Engineer: The target is a venom toxin from Iurida, or possibly one domain of it: MKYFIVLCLVSVTLAEEKSACQLHRERELAKEAIPGRLVPECEEDGSYKAMQCHSGGSRFCQCWGEDGTILTAPSTRLTACKCIREKATAEERGKHMVGVFVPDCEPDGTYLKKQCWPSTGHCWCADKDGNKVTEPTRSGVQCE
The starting antibody Fv, numbered sequentially along each chain, is: VH: QVQLVQSGAEVKKPGSSVKVSCKASGGKMIELITSWVRQAPGQGLEWMGGISVILDLTNYAQKFQGRVTITADESSAYMELSSLRSEDTAVYYCATMETFTGSLALQYWGQGTLVTVSS VL: DIQMTQSPSTLSASVGDRVTITCRASQNIDDDLAWYQQKPGKAPNLLIYKGDDLQTGVPSRFSGSGSGTEFTLTISSLQPDDLATYYCQQYYRPLTFGQGTKVEVK

Structure prediction before any mutation:
Amino acid sequence: MKYFIVLCLVSVTLAEEKSACQLHRERELAKEAIPGRLVPECEEDGSYKAMQCHSGGSRFCQCWGEDGTILTAPSTRLTACKCIREKATAEERGKHMVGVFVPDCEPDGTYLKKQCWPSTGHCWCADKDGNKVTEPTRSGVQCE
Amino acid sequence: QVQLVQSGAEVKKPGSSVKVSCKASGGKMIELITSWVRQAPGQGLEWMGGISVILDLTNYAQKFQGRVTITADESSAYMELSSLRSEDTAVYYCATMETFTGSLALQYWGQGTLVTVSS
Amino acid sequence: DIQMTQSPSTLSASVGDRVTITCRASQNIDDDLAWYQQKPGKAPNLLIYKGDDLQTGVPSRFSGSGSGTEFTLTISSLQPDDLATYYCQQYYRPLTFGQGTKVEVK
């Protein structure tokens, strides 16, 4: 008897707790659609998706942090948010630490081909997803 | 940093139409979400409608449905109000919605266009 | 339509006073509220969005608070330059403005 009551109350209080993103999405879905209203998309873990786009097939998008912090202005040229999100995280850490690597991003949100870590003096070439395609080196690098 | 410049003042007779233009600089109009707001002399602000070309959406306030047409091209937005009456005498503003934070507040405003409707 | 009611309609205060303007919505609007300042002969100027977020370039003496149905604009120390009419505006269901609050400096 007591176990069933406790299990039911615990199940009700712990079951299906919605994330900040999921609650935000529900609030926006409840509103009348008007030009410019964005309904956020959430990951399966309840965090905000990195790229947030207006619906209707448009490529009018911006980059958001995992907590819903808005990182870029809306743009039709944005294609990726991984670099932008990593850069924002690194810049925030850099307020409390020296020598943090901060990636360089293209205007479309992809990684710049040449990446450098000033505190170590190392540079490398990266692909659009930020994967190293050369080994880090202090002796300079040319990327194509 | 977007600047909006509107067309000049107009004097109109009742029953006619007026078309007010709003030109953007410092940004592309087609990437802006533009609203039209009017203010009768000594009165408050009244939203008329808005447009987003990229989203293919136009929305009108119920009061103006059937009399107002809002359009835009790459550089400019336009508001046409038909069947003018004396109570349509007002300053007409274009304004763009703030989109960076996902708010729909009106961030950049044009200088306003006075439309006077008199017989 | 969501009705936005401002109070007071007119307010007189001295330089340095704390000024408070209230805006009430006829229904819940979450934090979908903006505040504007309009000086005579000029277009409105955005002060606050999302109920309490200060627009870039707006002096820090301006602040907003509230959510749901009741919102407040505060000027912590009134300046002569703050002579204007202030409007609240909801953007929860399309858009409506309050009737305005005229602030006069004594």
């Amino acid at each position: 008897m007591k176990y069933f009551i406790v299990l039911c109350l615990v199940s009700v209080t712990l079951a299906e707790e919605k994330s900040a993103c999921q609650l935000h999405r529900e609030r926006e879905l409840a509103k009348e659609a008007i030009p410019g209203r964005l309904v956020p998309e959430c990951e399966e873990d309840g965090s905000y998706k990195a790229m947030q786009c207006h619906s209707g097939g448009s490529r009018f998008c911006q980059c958001w942090g995992e907590d819903g912090t808005i990182l870029t202005a809306p743009s039709t040229r944005l294609t990726a948010c991984k670099c932008i999100r990593e850069k924002a995280t690194a810049e925030e850490r850099g307020k409390h630490m020296v020598g943090v690597f901060v990636p360089d991003c293209e205007p479309d949100g992809t990684y710049l081909k040449k990446q450098c870590w000033p505190s170590t003096g190392h540079c490398w070439c990266a692909d659009k997803d930020g994967n190293k395609v050369t080994e880090p080196t202090r002796s300079g690098v040319q990327c194509e | 940093q977007v600047q909006l410049v509107q067309s000049g003042a107009e004097v109109k007779k009742p029953g006619s139409s007026v078309k007010v233009s709003c030109k953007a600089s410092g940004g592309k109009m087609i990437e802006l979400i533009t609203s039209w707001v009017r203010q009768a002399p000594g009165q408050g602000l009244e939203w008329m409608g808005g447009i987003s070309v990229i989203l293919d959406l136009t929305n009108y306030a119920q009061k103006f449905q059937g009399r107002v047409t809002i359009t835009a091209d790459e550089s400019s937005a336009y508001m046409e109000l038909s069947s003018l009456r004396s109570e349509d005498t007002a300053v007409y503003y274009c304004a763009t919605m703030e989109t960076f934070t996902g708010s729909l507040a009106l961030q950049y405003w044009g200088q306003g266009t006075l439309v006077t409707v008199s017989s | 339509d969501i009705q936005m009611t401002q109070s007071p309609s007119t307010l007189s205060a001295s330089v340095g006073d704390r000024v408070t303007i209230t805006c009430r919505a006829s229904q819940n609007i979450d934090d979908d509220l903006a505040w504007y300042q309009q000086k005579p002969g000029k277009a409105p100027n955005l002060l606050i969005y999302k109920g309490d977020d200060l627009q870039t370039g707006v002096p820090s003496r301006f602040s907003g608070s509230g959510s749901g149905t009741e919102f407040t604009l505060t000027i912590s120390s009134l300046q002569p330059d703050d002579l204007a009419t202030y409007y609240c505006q909801q953007y929860y269901r399309p858009l409506t403005f309050g009737q305005g609050t005229k602030v006069e400096v004594k």
Where do they meet?

Analyst: Mostly at target loops. The light chain faces target Lys31, Glu32, Ile34 and Arg37, while the heavy chain covers Ile34 to Arg37, His54, Phe60, Gln62 and much of Ile70 to Thr76. All structures and effects of edits here are computed predictions, not measurements.

Engineer: Do heavy I51R and light Y92R bring about stronger predicted binding than the start, our first reference?

Analyst: No, predicted binding weakens greatly. In the reference, heavy Ile51 grazes target Pro35, while light Tyr92 rests against target Lys31 and hydrogen-bonds through its backbone to Arg37. The variant cannot be placed reliably, so the cause is unclear.

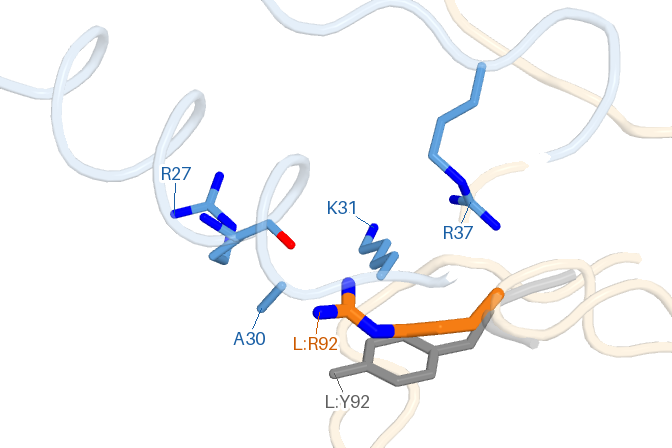
Light Y92R, overlaid on the reference pose near target Lys31 and Arg37, with the old side chain gray, the new orange and target residues blue. Dashes in these pictures mark polar contacts in a single prediction; the text counts only contacts that most of the models share.

Engineer: With heavy T99I and light Y91Q, would you expect a stronger or weaker binder?

Analyst: Weaker, by prediction. Heavy Thr99 in CDR-H3 ordinarily lies against target Pro74, and the light Tyr91 backbone bonds to target Arg37. The new arrangement is uncertain, and neither edit can be blamed alone.

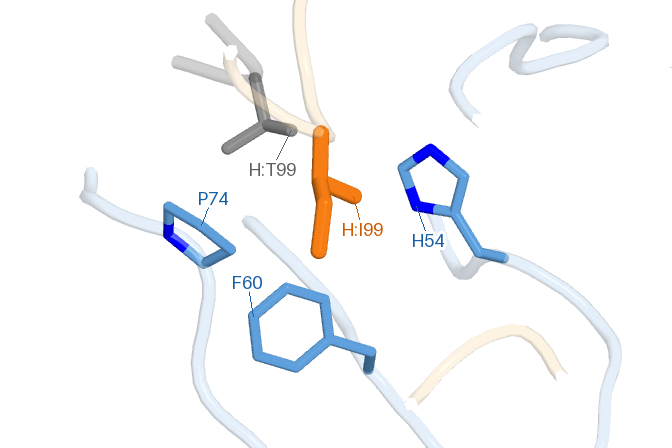
Heavy T99I beside target His54, Phe60 and Pro74.

Engineer: Do heavy N59F and light P94H sacrifice modelled binding strength?

Analyst: Yes, modelled strength drops. Heavy Asn59 meets target Pro35 in the reference, and light Pro94 meets target Glu32 and Ile34. Larger rings may crowd this loop, though no dependable pose shows it.

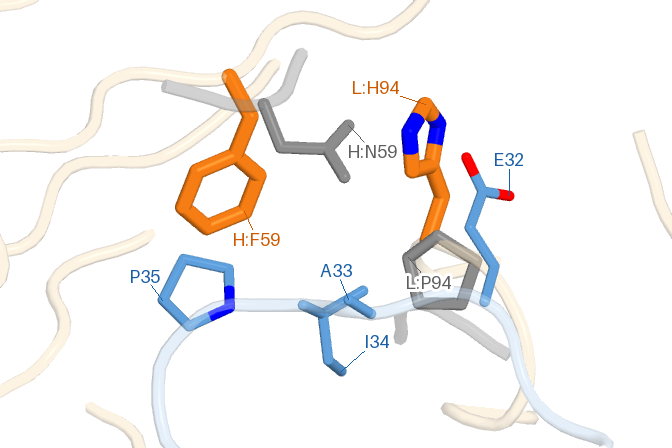
Heavy N59F and light P94H along target Glu32 to Pro35.

Engineer: Does heavy T99M alone favour predicted binding or disfavour it?

Analyst: It is predicted to disfavour it. Methionine's placement is unresolved. Together with the isoleucine variant, this suggests that the spot beside target Pro74 suits small, polar threonine better than larger hydrophobic side chains.

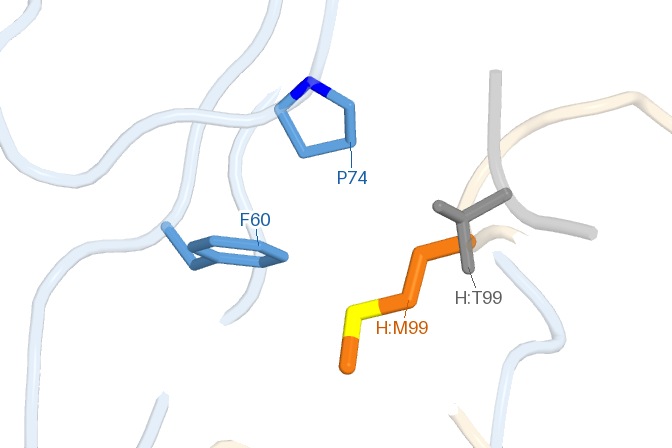
Heavy T99M near target Phe60 and Pro74.

Engineer: Does heavy F100I retain, exceed or fall short of the reference's computed binding?

Analyst: It roughly retains it, as computed. Phe100 in CDR-H3 covers target Ile70, Thr72 and Ala73, with a backbone hydrogen bond to Gln62. Isoleucine keeps only Ala73, and heavy Ile33 loses target Gly36. The ring seems dispensable here, but the edit is not kept.

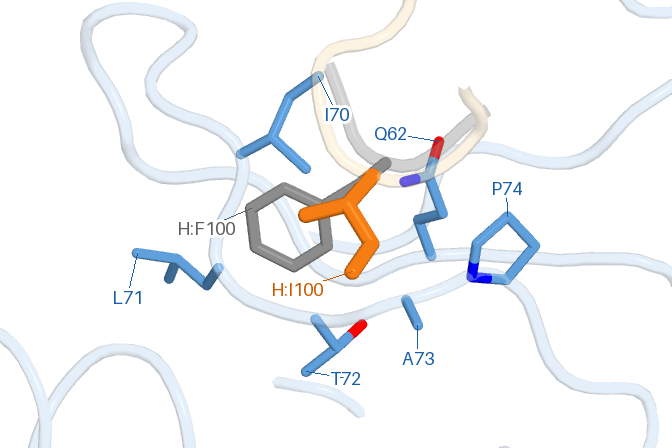
Heavy F100I with target Gln62 and Ile70 to Pro74.

Engineer: Does light R93G, in CDR-L3, leave predicted binding unchanged?

Analyst: No, predicted binding goes up, and this becomes the reference. Arginine leans on target Glu32, whereas glycine only brushes Ile34 and Arg37. Light Pro94 also loses target Ile34. These contacts don't explain the gain; perhaps glycine lets the loop relax.

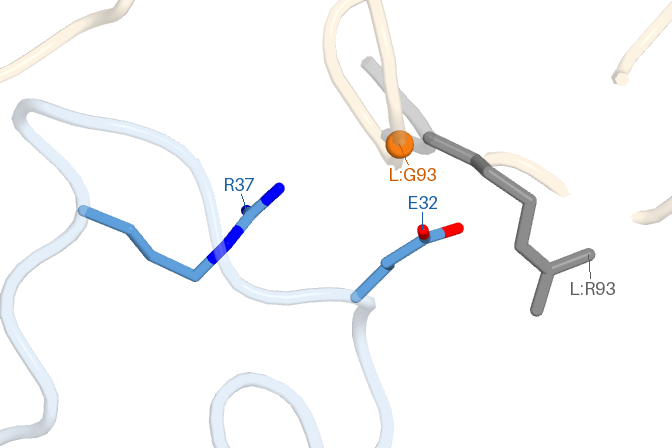
Light R93G near target Glu32 and Arg37.

Engineer: Do heavy S52H, L57I and T101I with light L95N strengthen modelled binding?

Analyst: No, modelled binding weakens sharply. Of the original residues, only heavy Leu57 sits firmly against the target, at Pro35; the others skim Pro35, Ile70 or Ile34. Without a trustworthy pose, the loss stays unexplained.

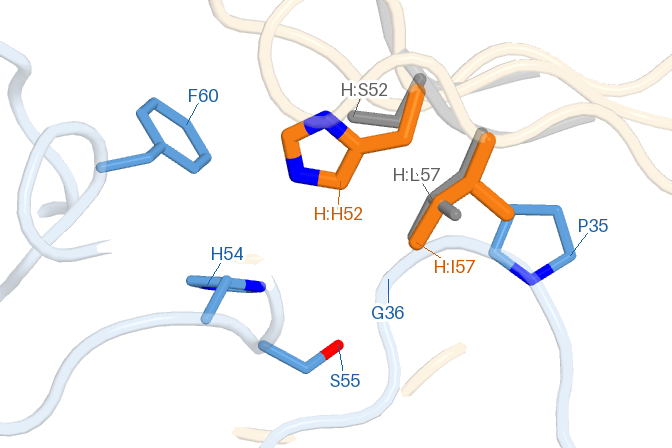
Heavy S52H and L57I near target Pro35, His54 and Phe60.

Engineer: Would you expect heavy F100I with light Y92F, G93R and P94A to bind more strongly or more weakly?

Analyst: More weakly, in the prediction. Heavy Ile100 keeps target Ala73 but drops Leu71 and Thr72. Light Phe92 preserves tyrosine's contacts, light Arg93 returns to target Glu32, and light Ala94 loosens from it. Undoing the helpful glycine plausibly contributes.

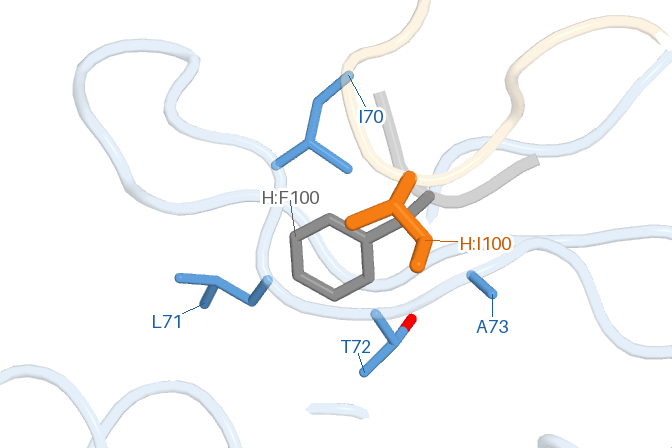
Heavy F100I against target Ile70 to Ala73.

Engineer: Do heavy F100S and L104P, both in CDR-H3, sacrifice predicted strength?

Analyst: Yes, predicted strength is lost. Serine gives up target Leu71 to Ala73 and merely grazes Ile70. Proline keeps leucine's contact with target Ile34 but loses Gly36 and Arg37. Reduced hydrophobic coverage at either position could be responsible.

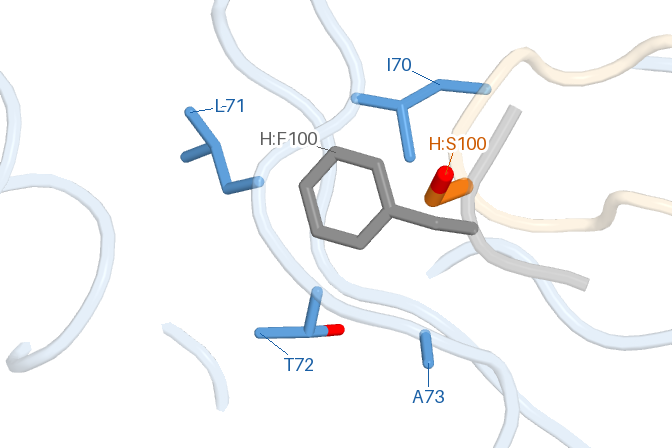
Heavy F100S against target Ile70 to Ala73.

Engineer: Do heavy I33F, I54R and N59D with light D30E favour computed binding or disfavour it?

Analyst: They strongly disfavour computed binding. In the reference, heavy Ile33 covers target Pro35 and Gly36, heavy Ile54 meets target Arg59, Phe60 and Thr76, and heavy Asn59 bonds to the target Ala33 backbone. Light Asp30 makes only glancing contact. An arginine facing target Arg59 might be repelled, but the variant's pose is unreliable.

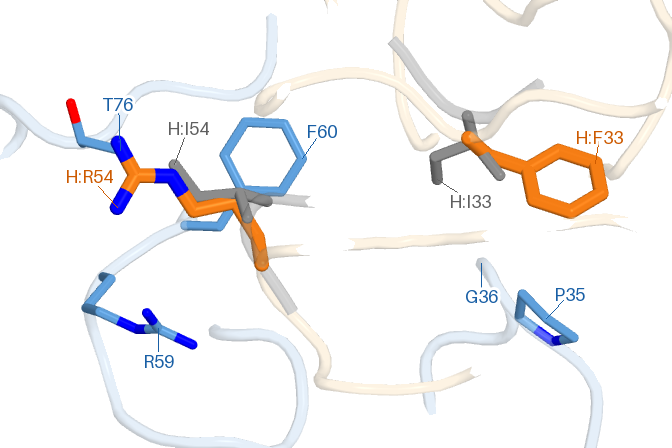
Heavy I54R and I33F near target Pro35, Arg59, Phe60 and Thr76.

Engineer: Does heavy I54F with light Y92A retain, exceed or fall short of the reference's predicted binding?

Analyst: It is predicted to fall far short. Heavy Phe54 keeps target Phe60 but loses Arg59 and Thr76. Light Ala92 keeps the backbone bond to target Arg37 but loses Lys31. Heavy Thr99 also shifts from target Pro74 to Phe60, and packing gained elsewhere apparently cannot compensate.

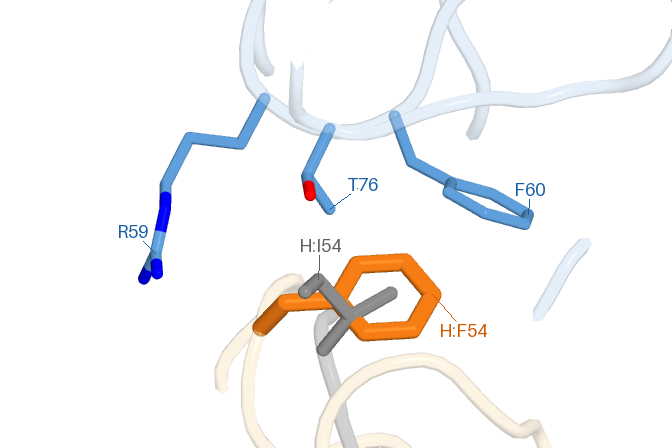
Heavy I54F with target Arg59, Phe60 and Thr76.

Engineer: Does light D32E, in CDR-L1, leave modelled binding unchanged?

Analyst: No, modelled binding goes down. Glutamate keeps the salt bridge to target Lys31 and adds another to Arg37, but its longer reach brings it near target Glu28. That repulsion may outweigh the new attraction.

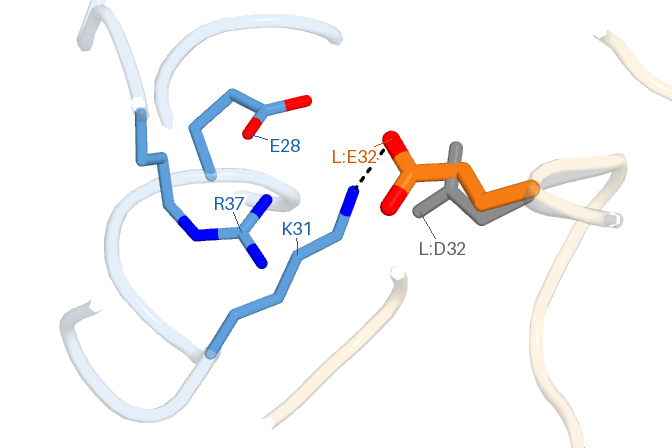
Light D32E among target Glu28, Lys31 and Arg37.

Engineer: Do heavy F100H and G102H with light Y92E and G93E bring about stronger predicted binding?

Analyst: No, predicted binding about matches the reference, which stays. Heavy His100 loses target Leu71 but bonds to the Ala73 backbone. Heavy His102 reaches target His24, Trp64, Ile70 and the Gly68 backbone, where glycine only skims Ile70. Light Glu92 adds a salt bridge to target Lys31, while light Glu93 approaches the like-charged target Glu32. Gains and costs may cancel.

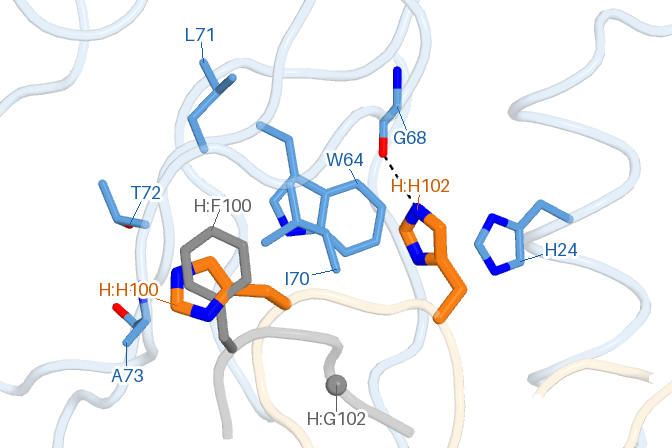
Heavy F100H and G102H near target His24, Trp64, Gly68 and Ile70 to Ala73.

Engineer: Would you expect heavy G50Q, in CDR-H2, to give a stronger or weaker binder?

Analyst: Weaker, as modelled. Glycine hardly reaches target Pro35, whereas glutamine presses against it and bonds to its backbone. Yet heavy Thr99 loses target Pro74, so the added bulk may disturb the neighbouring fit.

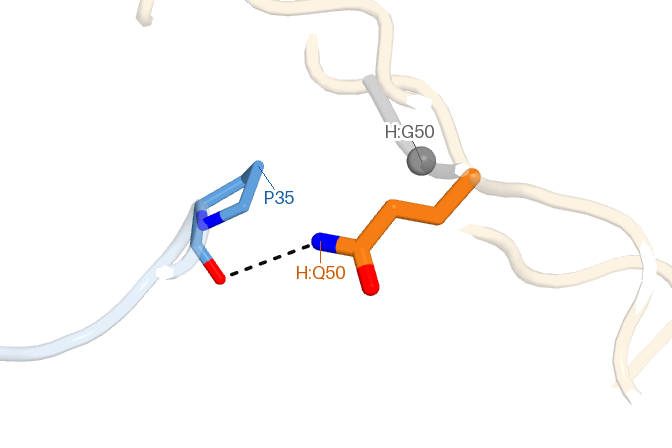
Heavy G50Q beside target Pro35.

Engineer: Do heavy I54E, M97F and T101W with light Y92D sacrifice computed strength?

Analyst: Yes, computed strength falls steeply. Acids replace heavy Ile54 by target Phe60 and light Tyr92 by target Lys31. Bulky rings replace heavy Met97, which lacks a stable target contact, and Thr101, which brushes target Ile70. No credible pose emerges to separate these effects.

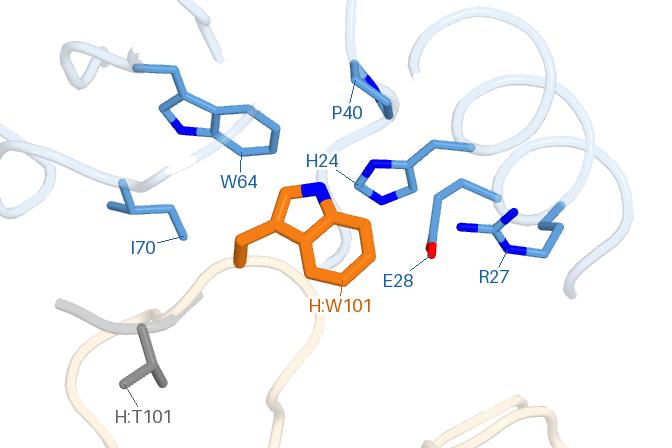
Heavy T101W, overlaid on the reference pose near target His24, Trp64 and Ile70.

Engineer: Do heavy S52L and L57S, in CDR-H2, favour predicted binding or disfavour it?

Analyst: They favour predicted binding, and both enter the reference. Heavy position 52 goes from grazing target Pro35 to nestling against Phe60, while position 57 eases off Pro35. Heavy Glu31 gains contacts with target Phe60 and Thr76. Leucine plausibly suits that aromatic surface, though neither edit is tested alone.

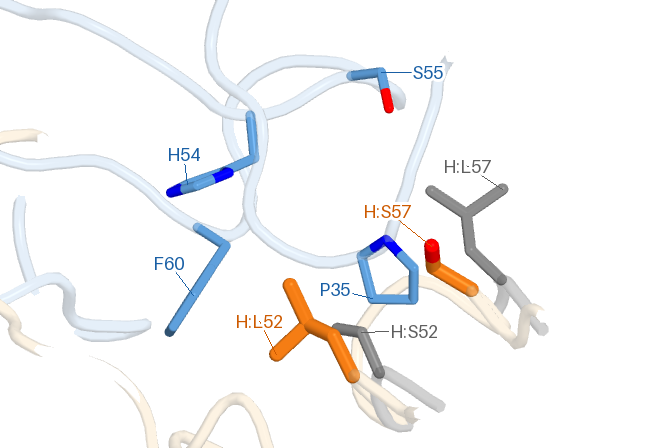
Heavy S52L and L57S near target Pro35, His54 and Phe60.

Engineer: Do heavy M29A, I33V, L55V and T58I retain, exceed or fall short of the reference's modelled binding?

Analyst: They exceed it in the model, and all are kept. In CDR-H1, Ala29 lacks steady contact, like methionine, and Val33 still covers target Pro35 and Gly36. In CDR-H2, Val55 still meets target His54, and position 58 still skims Pro35. Heavy Ser57 settles onto target Pro35, while heavy Glu31 loses Thr76. These contacts don't clearly explain the gain.

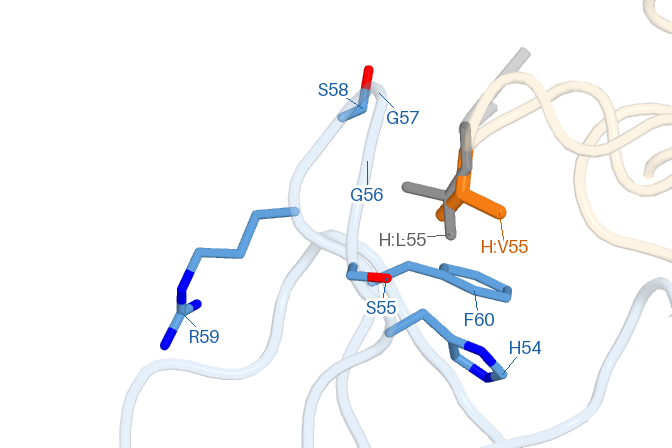
Heavy L55V beside target His54 to Phe60.

Engineer: Which design comes out best overall?

Analyst: That last variant, predicted to bind far better than the start. It carries light R93G and heavy M29A, I33V, S52L, L55V, L57S and T58I: VH: QVQLVQSGAEVKKPGSSVKVSCKASGGKAIELVTSWVRQAPGQGLEWMGGILVIVDSINYAQKFQGRVTITADESSAYMELSSLRSEDTAVYYCATMETFTGSLALQYWGQGTLVTVSS VL: DIQMTQSPSTLSASVGDRVTITCRASQNIDDDLAWYQQKPGKAPNLLIYKGDDLQTGVPSRFSGSGSGTEFTLTISSLQPDDLATYYCQQYYGPLTFGQGTKVEVK

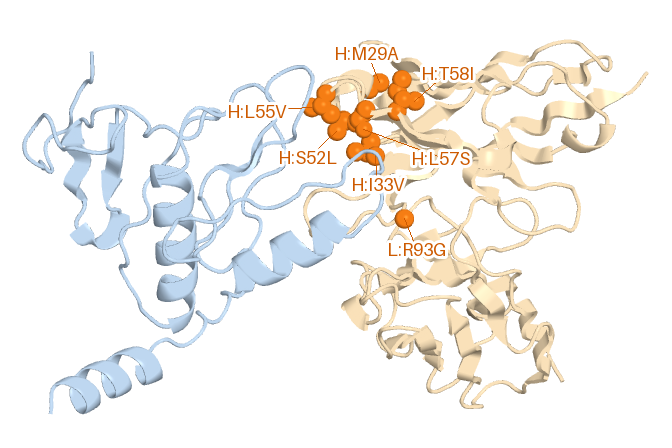
The final complex, with the target pale blue, the binder pale orange and side chains that differ from the start as orange spheres.

Engineer: What does this target want from a binder?

Analyst: The predictions favour moderately sized aliphatic side chains: heavy Val33 and Leu104 over target Ile34 to Arg37, heavy Leu52 and Ile54 against target Phe60, and heavy Val55 at target His54. They keep polar heavy Asn59 by the target Ala33 backbone and small heavy Thr99 at target Pro74. Heavy Phe100 covers target Leu71 to Ala73 but seems to tolerate some substitution.

On the light chain, they favour short acids at 30 and 32 facing target Lys31, backbone bonds from 91 and 92 to target Arg37, glycine at 93, and proline at 94 against target Glu32 and Ile34. Position 92 probably also needs enough side chain to reach Lys31.

They disfavour enlarging heavy 50 or 99 and extending light 32 toward target Glu28. Charged or aromatic residues at heavy 54 also look risky, although that evidence comes only from combined edits.